# A nanobody against an Elizabethkingia GLPGLI family protein

The surface this nanobody covers combines a helix, stretches of strand and nearby loops, with charged side chains set among hydrophobic ones.

Target, a GLPGLI family protein from Elizabethkingia (possibly one domain): MVQAIERKSGTSENTILVQDFKLNSFRIKTTDILDWKLTNDYKTVEKYKLQKATVSFGGRNWNVWFCNEIPLAEGPYKFNGLPGLVFEAEDTDGVFKYSLMKIENLSKSSAQPTLNVKNAVNITWEKYNKLLSDFYENPYQKERESAQKGNEIVYEDKEMKVQDFTKMTKDFQAMIRKNLPPYVEADKNFLLNKN

Starting nanobody: QVQLQESGGGTVQPGGSLKLSCSAAPEDSSSIYAQGWFRQAPGQEREFVAGISFFTQIIYYADSVKGRFTISRDNAMNAVYLQMNSVKAEDTAVYYCAASSGDNDFLGSEYYTYWGQGTQVTVSS

Predicted complex (target, then binder):
Amino acid sequence: MVQAIERKSGTSENTILVQDFKLNSFRIKTTDILDWKLTNDYKTVEKYKLQKATVSFGGRNWNVWFCNEIPLAEGPYKFNGLPGLVFEAEDTDGVFKYSLMKIENLSKSSAQPTLNVKNAVNITWEKYNKLLSDFYENPYQKERESAQKGNEIVYEDKEMKVQDFTKMTKDFQAMIRKNLPPYVEADKNFLLNKN
Amino acid sequence: QVQLQESGGGTVQPGGSLKLSCSAAPEDSSSIYAQGWFRQAPGQEREFVAGISFFTQIIYYADSVKGRFTISRDNAMNAVYLQMNSVKAEDTAVYYCAASSGDNDFLGSEYYTYWGQGTQVTVSS
Repeated sequence: MVQAIERKSGTSENTILVQDFKLNSFRIKTTDILDWKLTNDYKTVEKYKLQKATVSFGGRNWNVWFCNEIPLAEGPYKFNGLPGLVFEAEDTDGVFKYSLMKIENLSKSSAQPTLNVKNAVNITWEKYNKLLSDFYENPYQKERESAQKGNEIVYEDKEMKVQDFTKMTKDFQAMIRKNLPPYVEADKNFLLNKN
Repeated sequence: QVQLQESGGGTVQPGGSLKLSCSAAPEDSSSIYAQGWFRQAPGQEREFVAGISFFTQIIYYADSVKGRFTISRDNAMNAVYLQMNSVKAEDTAVYYCAASSGDNDFLGSEYYTYWGQGTQVTVSS
């Protein structure tokens, strides 16, 4: 799951902080070029005149509204590069919606909670998805191998036998399918090829 | 950087009991996901004894110690204990506490980042 995103201002270079199922932290660096299509659709929100742009990105179609009177080519997530500040972004299926709530000038000494990034490892999306997929398919591989070597595996005060891990695996997979949130970039979901 | 301190080693008679303890400083405890005990007899390779994952709550015992040793954790004291019961001559070794900053595979010594200096356990008549 994406925990945070950082972009070098004026570029399309993004760093995404993600975690695996064991809460290990990783950095994924990408360059994301958005092929914006400006439209002639306009609306007024409060005192701001907004222009609509569209983009297909991450396996989703996005409707985005930006204000060219604020000359900051930025927006939420990876939505940068329009000739004005993004006020609203929504995918056409209505799964995600971003809305600008406030603009503030902050002091340099402002602190914000962040993930612990000191121990994060650099990784590619391909390797990250392989880590997730491999663990999803066999989450108790180490435990199964240890039990086969004769080691005692204890969970909830019960000795686990090799055959117990089959049911535990199915229960884990069902829990993940039930509770995995949707991805902003839908084509990055590691479960897409598991149907 | 995590620093681990073992204690509780000593001499014990066969069939007796001994409790080892491993503590980490409070500022270090948030970066530990698993702790384990290893032992090394003279001229032997270091071997896994017992381990606990703080994330999954799964406990592991080597076949050679199952039913005799118990690992436990005291969150308030930031300590992990190894209760050694019904000790045998072959339990004589230097016992090492180890800690991992990741919950990957903590059964092998290569997956542990931090190690204590070791405490001697001697089982003799």

All structures and effects here come from computational prediction, not experiment. Numbering is sequential along each chain rather than by antibody convention. Each round makes swaps in the template, the best nanobody so far.

## Across the binding loops

Q: The starting nanobody has no reliable pose, so its contacts are unknown. What do Y33K in CDR1 and L107T and Y111D in CDR3 do?

A: The design ranks higher and becomes the template. Lys33 grazes target Leu23, Thr107 grazes target Ser146 and Asn151, and Asp111 makes no consistent contact. No single swap can be credited.

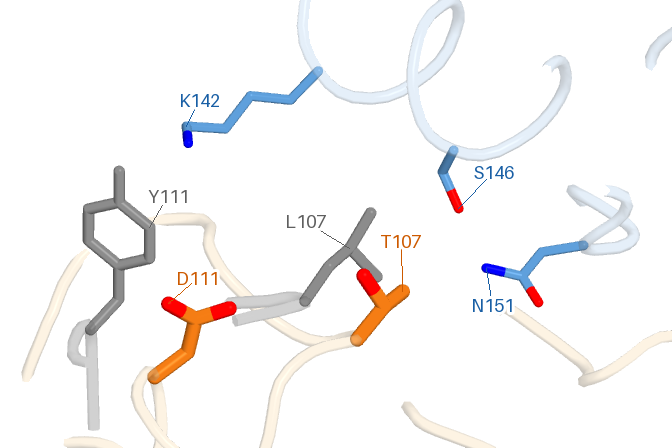
L107T and Y111D with target Lys142, Ser146 and Asn151; old side chains are gray, new ones orange and target residues blue. Only one of the repeated predictions is pictured each time, with dashes for its possible hydrogen bonds; the description keeps to bonds found in a majority of the models.

Q: In CDR2, Thr56 brushes target Tyr155 and Ile59 hydrogen-bonds to target Val154, backbone to backbone. CDR3's Asp103 rests on target Lys22 and hydrogen-bonds to Asn24. What follows T56A, I59N and D103Q?

A: Predicted affinity falls, and the template stays. The pose becomes uncertain, leaving the cause unclear.

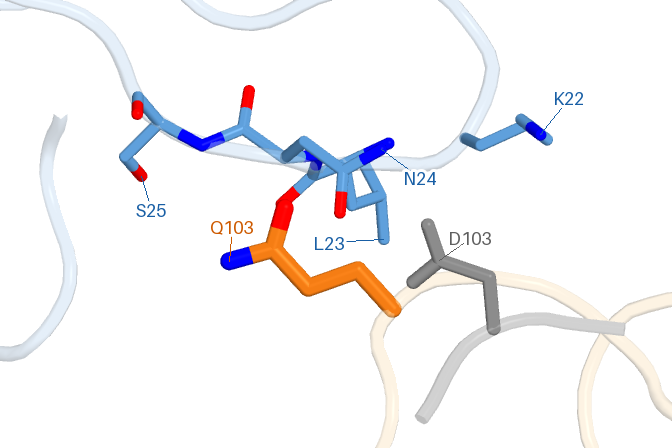
D103Q, overlaid on the template's pose, with target Lys22, Leu23 and Asn24.

Q: Ile59 has its backbone bond, while Ser53 (CDR2), Phe106 and Ser109 (CDR3) lack steady contacts. What about S53L, I59R, F106L and S109A?

A: The modelled interaction gets stronger, and all four are kept. Arg59 retains the bond, packs against target Val154 and forms a salt bridge with Asp157. Leu53 grazes target Glu143. Binder Asp105 trades packing on target Lys142 for a salt bridge with Lys149, while binder Asp103 loses its hydrogen bond. The new charge pairs may help.

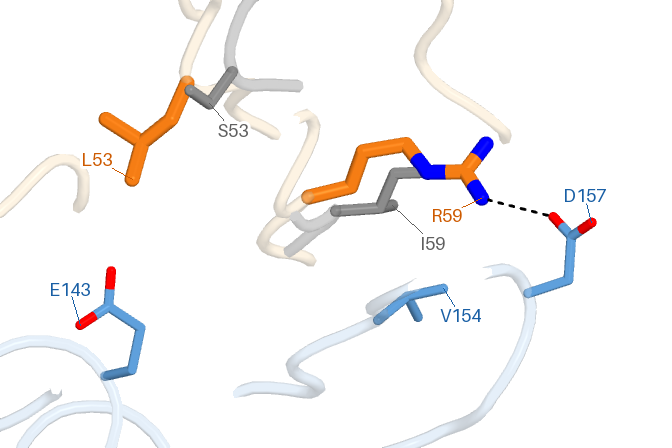
I59R and S53L with target Glu143, Val154 and Asp157.

## CDR2 and its neighbours

Q: Binder Ile58 nestles against target Tyr140, Glu143 and Tyr155. How does I58V fare?

A: It ranks lower and is dropped. No dependable pose emerges. Valine is just one carbon smaller, which suggests that this aromatic-lined spot needs filling closely.

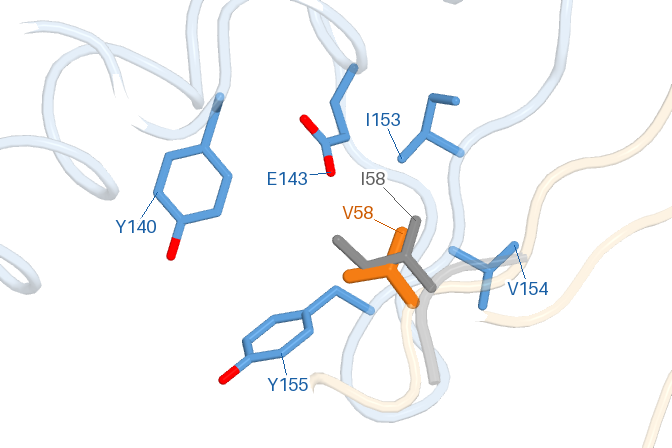
I58V with target Tyr140, Glu143 and Tyr155.

Q: CDR2's Phe55 lies against target Leu23. What does F55Q do?

A: Predicted affinity rises, and Gln55 joins the template. It still packs on Leu23 and adds a hydrogen bond to the target's Phe21 backbone, which a phenyl ring cannot make. Binder Lys33 also gains a bond to the target's Lys22 backbone. Exposed backbone here probably favors polar partners.

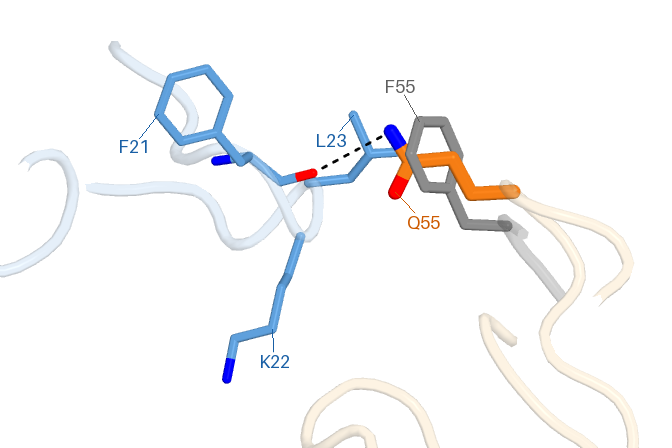
F55Q with target Phe21, Lys22 and Leu23.

Q: Binder Leu53 lightly touches target Glu143, Asn104 skims Lys22 and Lys142, and Asp105 skims Lys142. What comes of L53V, N104Y and D105Y?

A: The modelled interaction gets much weaker, so none is kept. Tyr104 packs on Lys142, but Val53 and Tyr105 have no steady contacts, and binder Ile58 loses its packing on target Tyr140 and Glu143. The added bulk may shift CDR2 out of place.

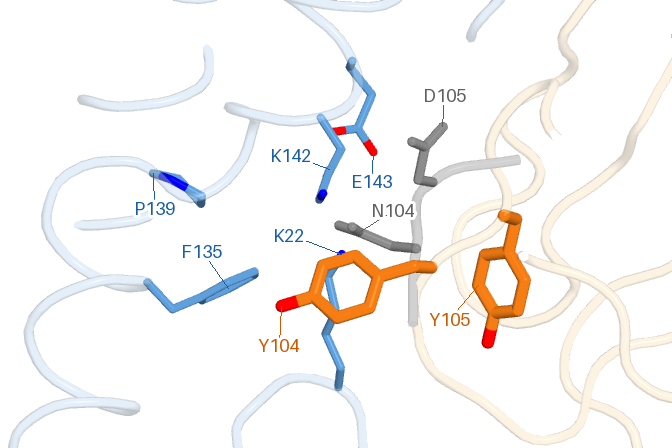
N104Y and D105Y with target Lys22, Lys142 and Glu143.

Q: Binder Ile58 sits against the target tyrosines, Arg59 bonds to Val154, Asn104 skims Lys22 and Lys142, and Thr107 skims Ser146 and Asn151. What about I58A, R59S, N104R and T107G?

A: This variant ranks far lower and is discarded. It has no trustworthy pose. Shrinking position 58 is a plausible cause, given I58V, but is not isolated here.

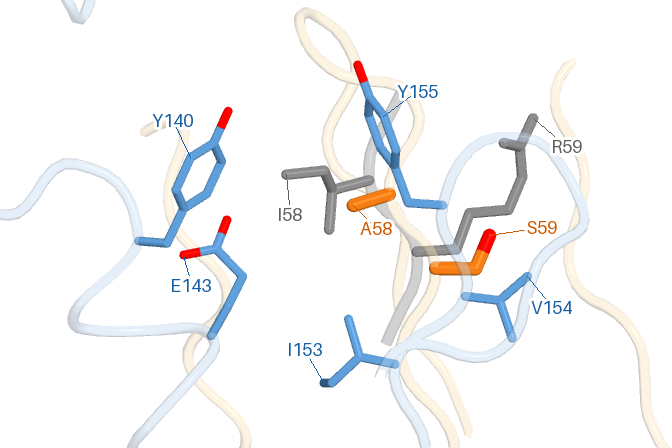
I58A and R59S with target Tyr140, Val154 and Tyr155.

## CDR3, CDR1 and the target's lysines

Q: Binder Ser100 has no regular target contact, and Asn104 only brushes Lys22 and Lys142. What do S100M and N104G bring?

A: The design ranks higher, making it the new template. Met100 finds no steady partner, and Gly104 merely grazes Lys142. Binder Asp103 regains its bond to target Asn24, while Lys33 loses one to the target's Leu23 backbone. Glycine may help the loop settle, though either swap could be responsible.

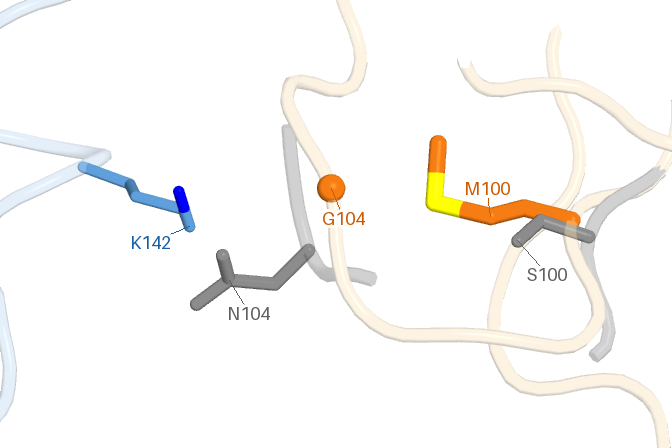
N104G and S100M near target Lys142, with the old binder overlaid on the new pose.

Q: Binder Lys33 hydrogen-bonds to target Asn24 and the Lys22 backbone, Thr56 brushes Tyr155, Ile58 packs against the tyrosines, and Asp105 pairs with Lys149. What follows K33Q, T56V, I58T and D105L?

A: Predicted affinity falls sharply, and the template stands. The pose is unresolved. Removing two interacting charges while making position 58 smaller and more polar offers several possible causes.

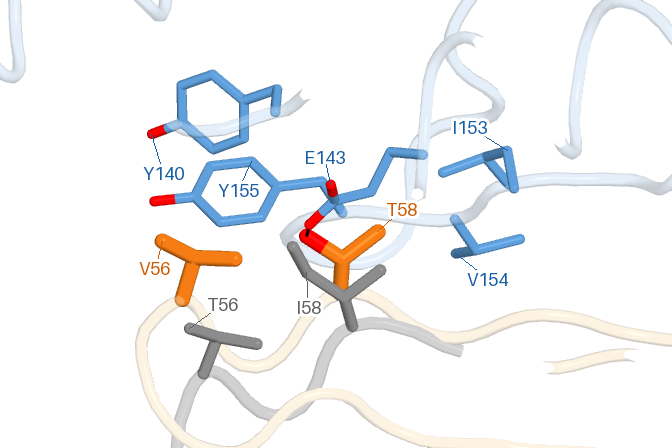
I58T and T56V with target Tyr140, Glu143 and Tyr155.

Q: Binder Lys33 and Asp103 both contact target Lys22 and hydrogen-bond to Asn24. How do K33L and D103N fare?

A: The modelled interaction weakens, and both are dropped. Leu33 only grazes those residues, and Asn103 rests on Lys22 without bonding to Asn24. The missing hydrogen bonds are the likely cost.

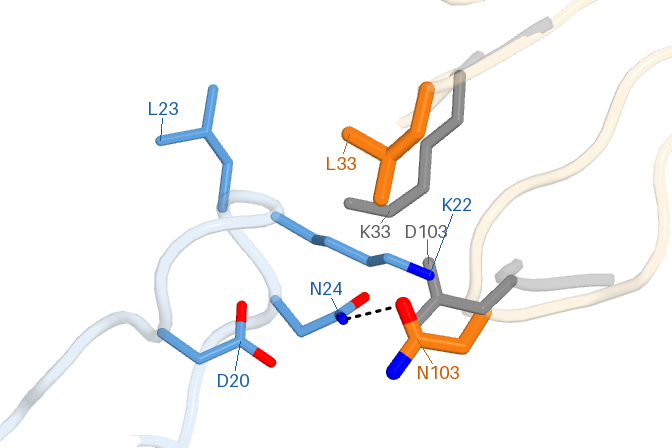
D103N and K33L with target Lys22 and Asn24.

Q: Binder Leu53 and Gly104 brush target Glu143 and Lys142 respectively, Ile58 packs on Tyr140, Glu143 and Tyr155, and Asp103 contacts Lys22 and Asn24. What about L53N, I58D, D103Q and G104E?

A: The result ranks far lower and is set aside. No reliable pose remains. Asp58 would put negative charge beside target Glu143 and the aromatic rings, probably a poor match, although the other swaps may contribute.

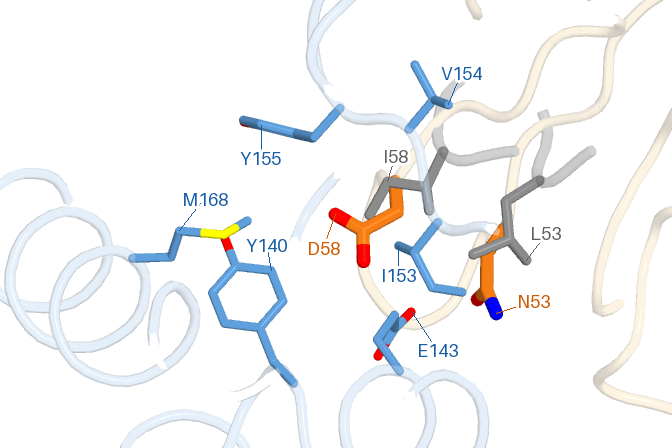
I58D and L53N with target Tyr140, Glu143 and Tyr155.

## The Asn24 and Val154 strands

Q: Binder Lys33 bonds to target Lys22 and Asn24, Arg59 bonds to Val154, and Ser101 and Gly102 lack steady contacts. What do K33Y, R59K, S101L and G102S do?

A: Predicted affinity falls, so the template is unchanged. Tyr33 packs on Lys22 without hydrogen bonds, Lys59 keeps the backbone bond, Leu101 finds no partner, and Ser102 grazes Asn24. Binder Asp103 exchanges its Asn24 bond for a salt bridge with target Lys142. Losing the bonds to Asn24 may matter.

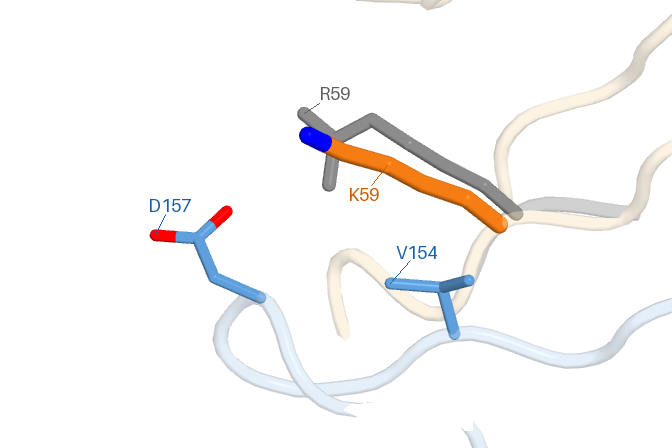
R59K with target Val154 and Asp157.

Q: With binder Lys33 bonded to target Lys22 and Asn24, what does K33Y do alone?

A: It ranks lower and is not kept. Tyr33 again just packs on Lys22, and binder Asp103 loses its Asn24 bond. Binder Arg59 picks up packing on target Val154 and a salt bridge with Asp157, but these apparently cannot replace the hydrogen bonds that lysine supports.

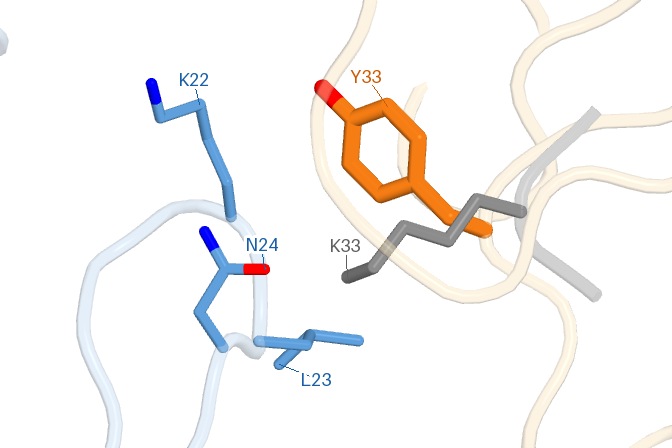
K33Y with target Lys22, Leu23 and Asn24.

Q: Binder Arg59 pairs its backbone with target Val154. What happens with R59N?

A: The modelled interaction gets weaker, and arginine stays. The backbone bond survives, so the contacts do not explain the drop.

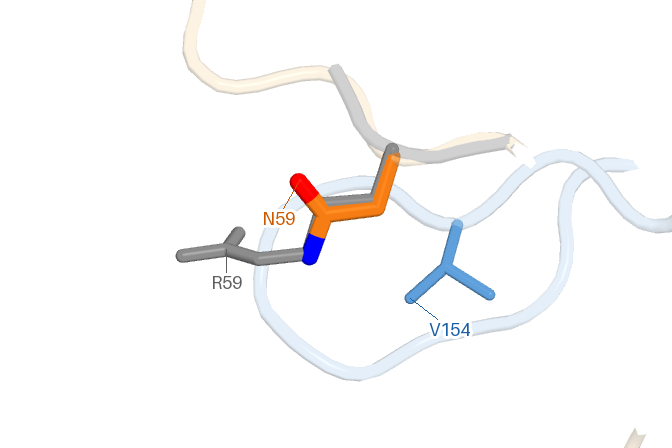
R59N with target Val154.

Q: Starting from that same Arg59 bond to target Val154, what about R59L?

A: Predicted affinity is about level, and the template is retained. Leu59 keeps the bond and packs on Val154, while binder Asp103 sits near the like-charged target Asp20. Position 59 seems not to need a charge; leucine and arginine may both offer a nonpolar surface that asparagine lacks.

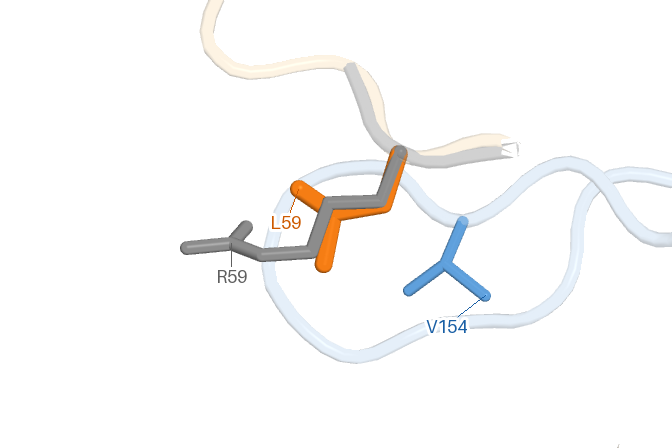
R59L with target Val154.

## The whole interface

The best design is the template formed by S100M and N104G. It ranks far above the start, with a moderately confident predicted interface.

Final nanobody: QVQLQESGGGTVQPGGSLKLSCSAAPEDSSSIKAQGWFRQAPGQEREFVAGILFQTQIRYYADSVKGRFTISRDNAMNAVYLQMNSVKAEDTAVYYCAAMSGDGDLTGAEDYTYWGQGTQVTVSS

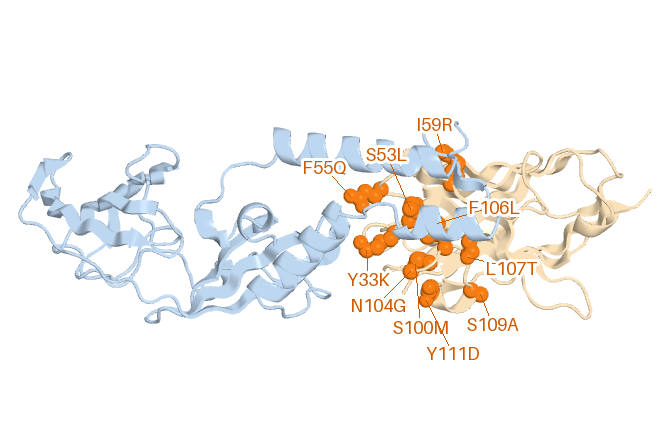
The final complex, with the target pale blue, the binder pale orange and side chains that differ from the start as orange spheres.

The predictions favor polar partners along target Phe21 to Asn24: binder Lys33, Gln55 and Asp103 all hydrogen-bond there. Against target Tyr140, Glu143 and Tyr155, they favor a hydrophobic side chain of isoleucine's size at 58. Position 59 pairs with the target's Val154 backbone and accepts arginine or leucine. Binder Asp105 complements target Lys149.

Binder Tyr60 contacts target Glu143, Ser146 and Ile153, Tyr61 bonds to the Glu152 backbone, and Lys66 packs on Glu152, though none of the three was varied.

The predictions argue against tyrosine at 33, asparagine at 59 and shrinking Ile58. On evidence from combined swaps only, they also discourage polar residues at 58, replacing Asp103 or Asp105, and bulk at 104.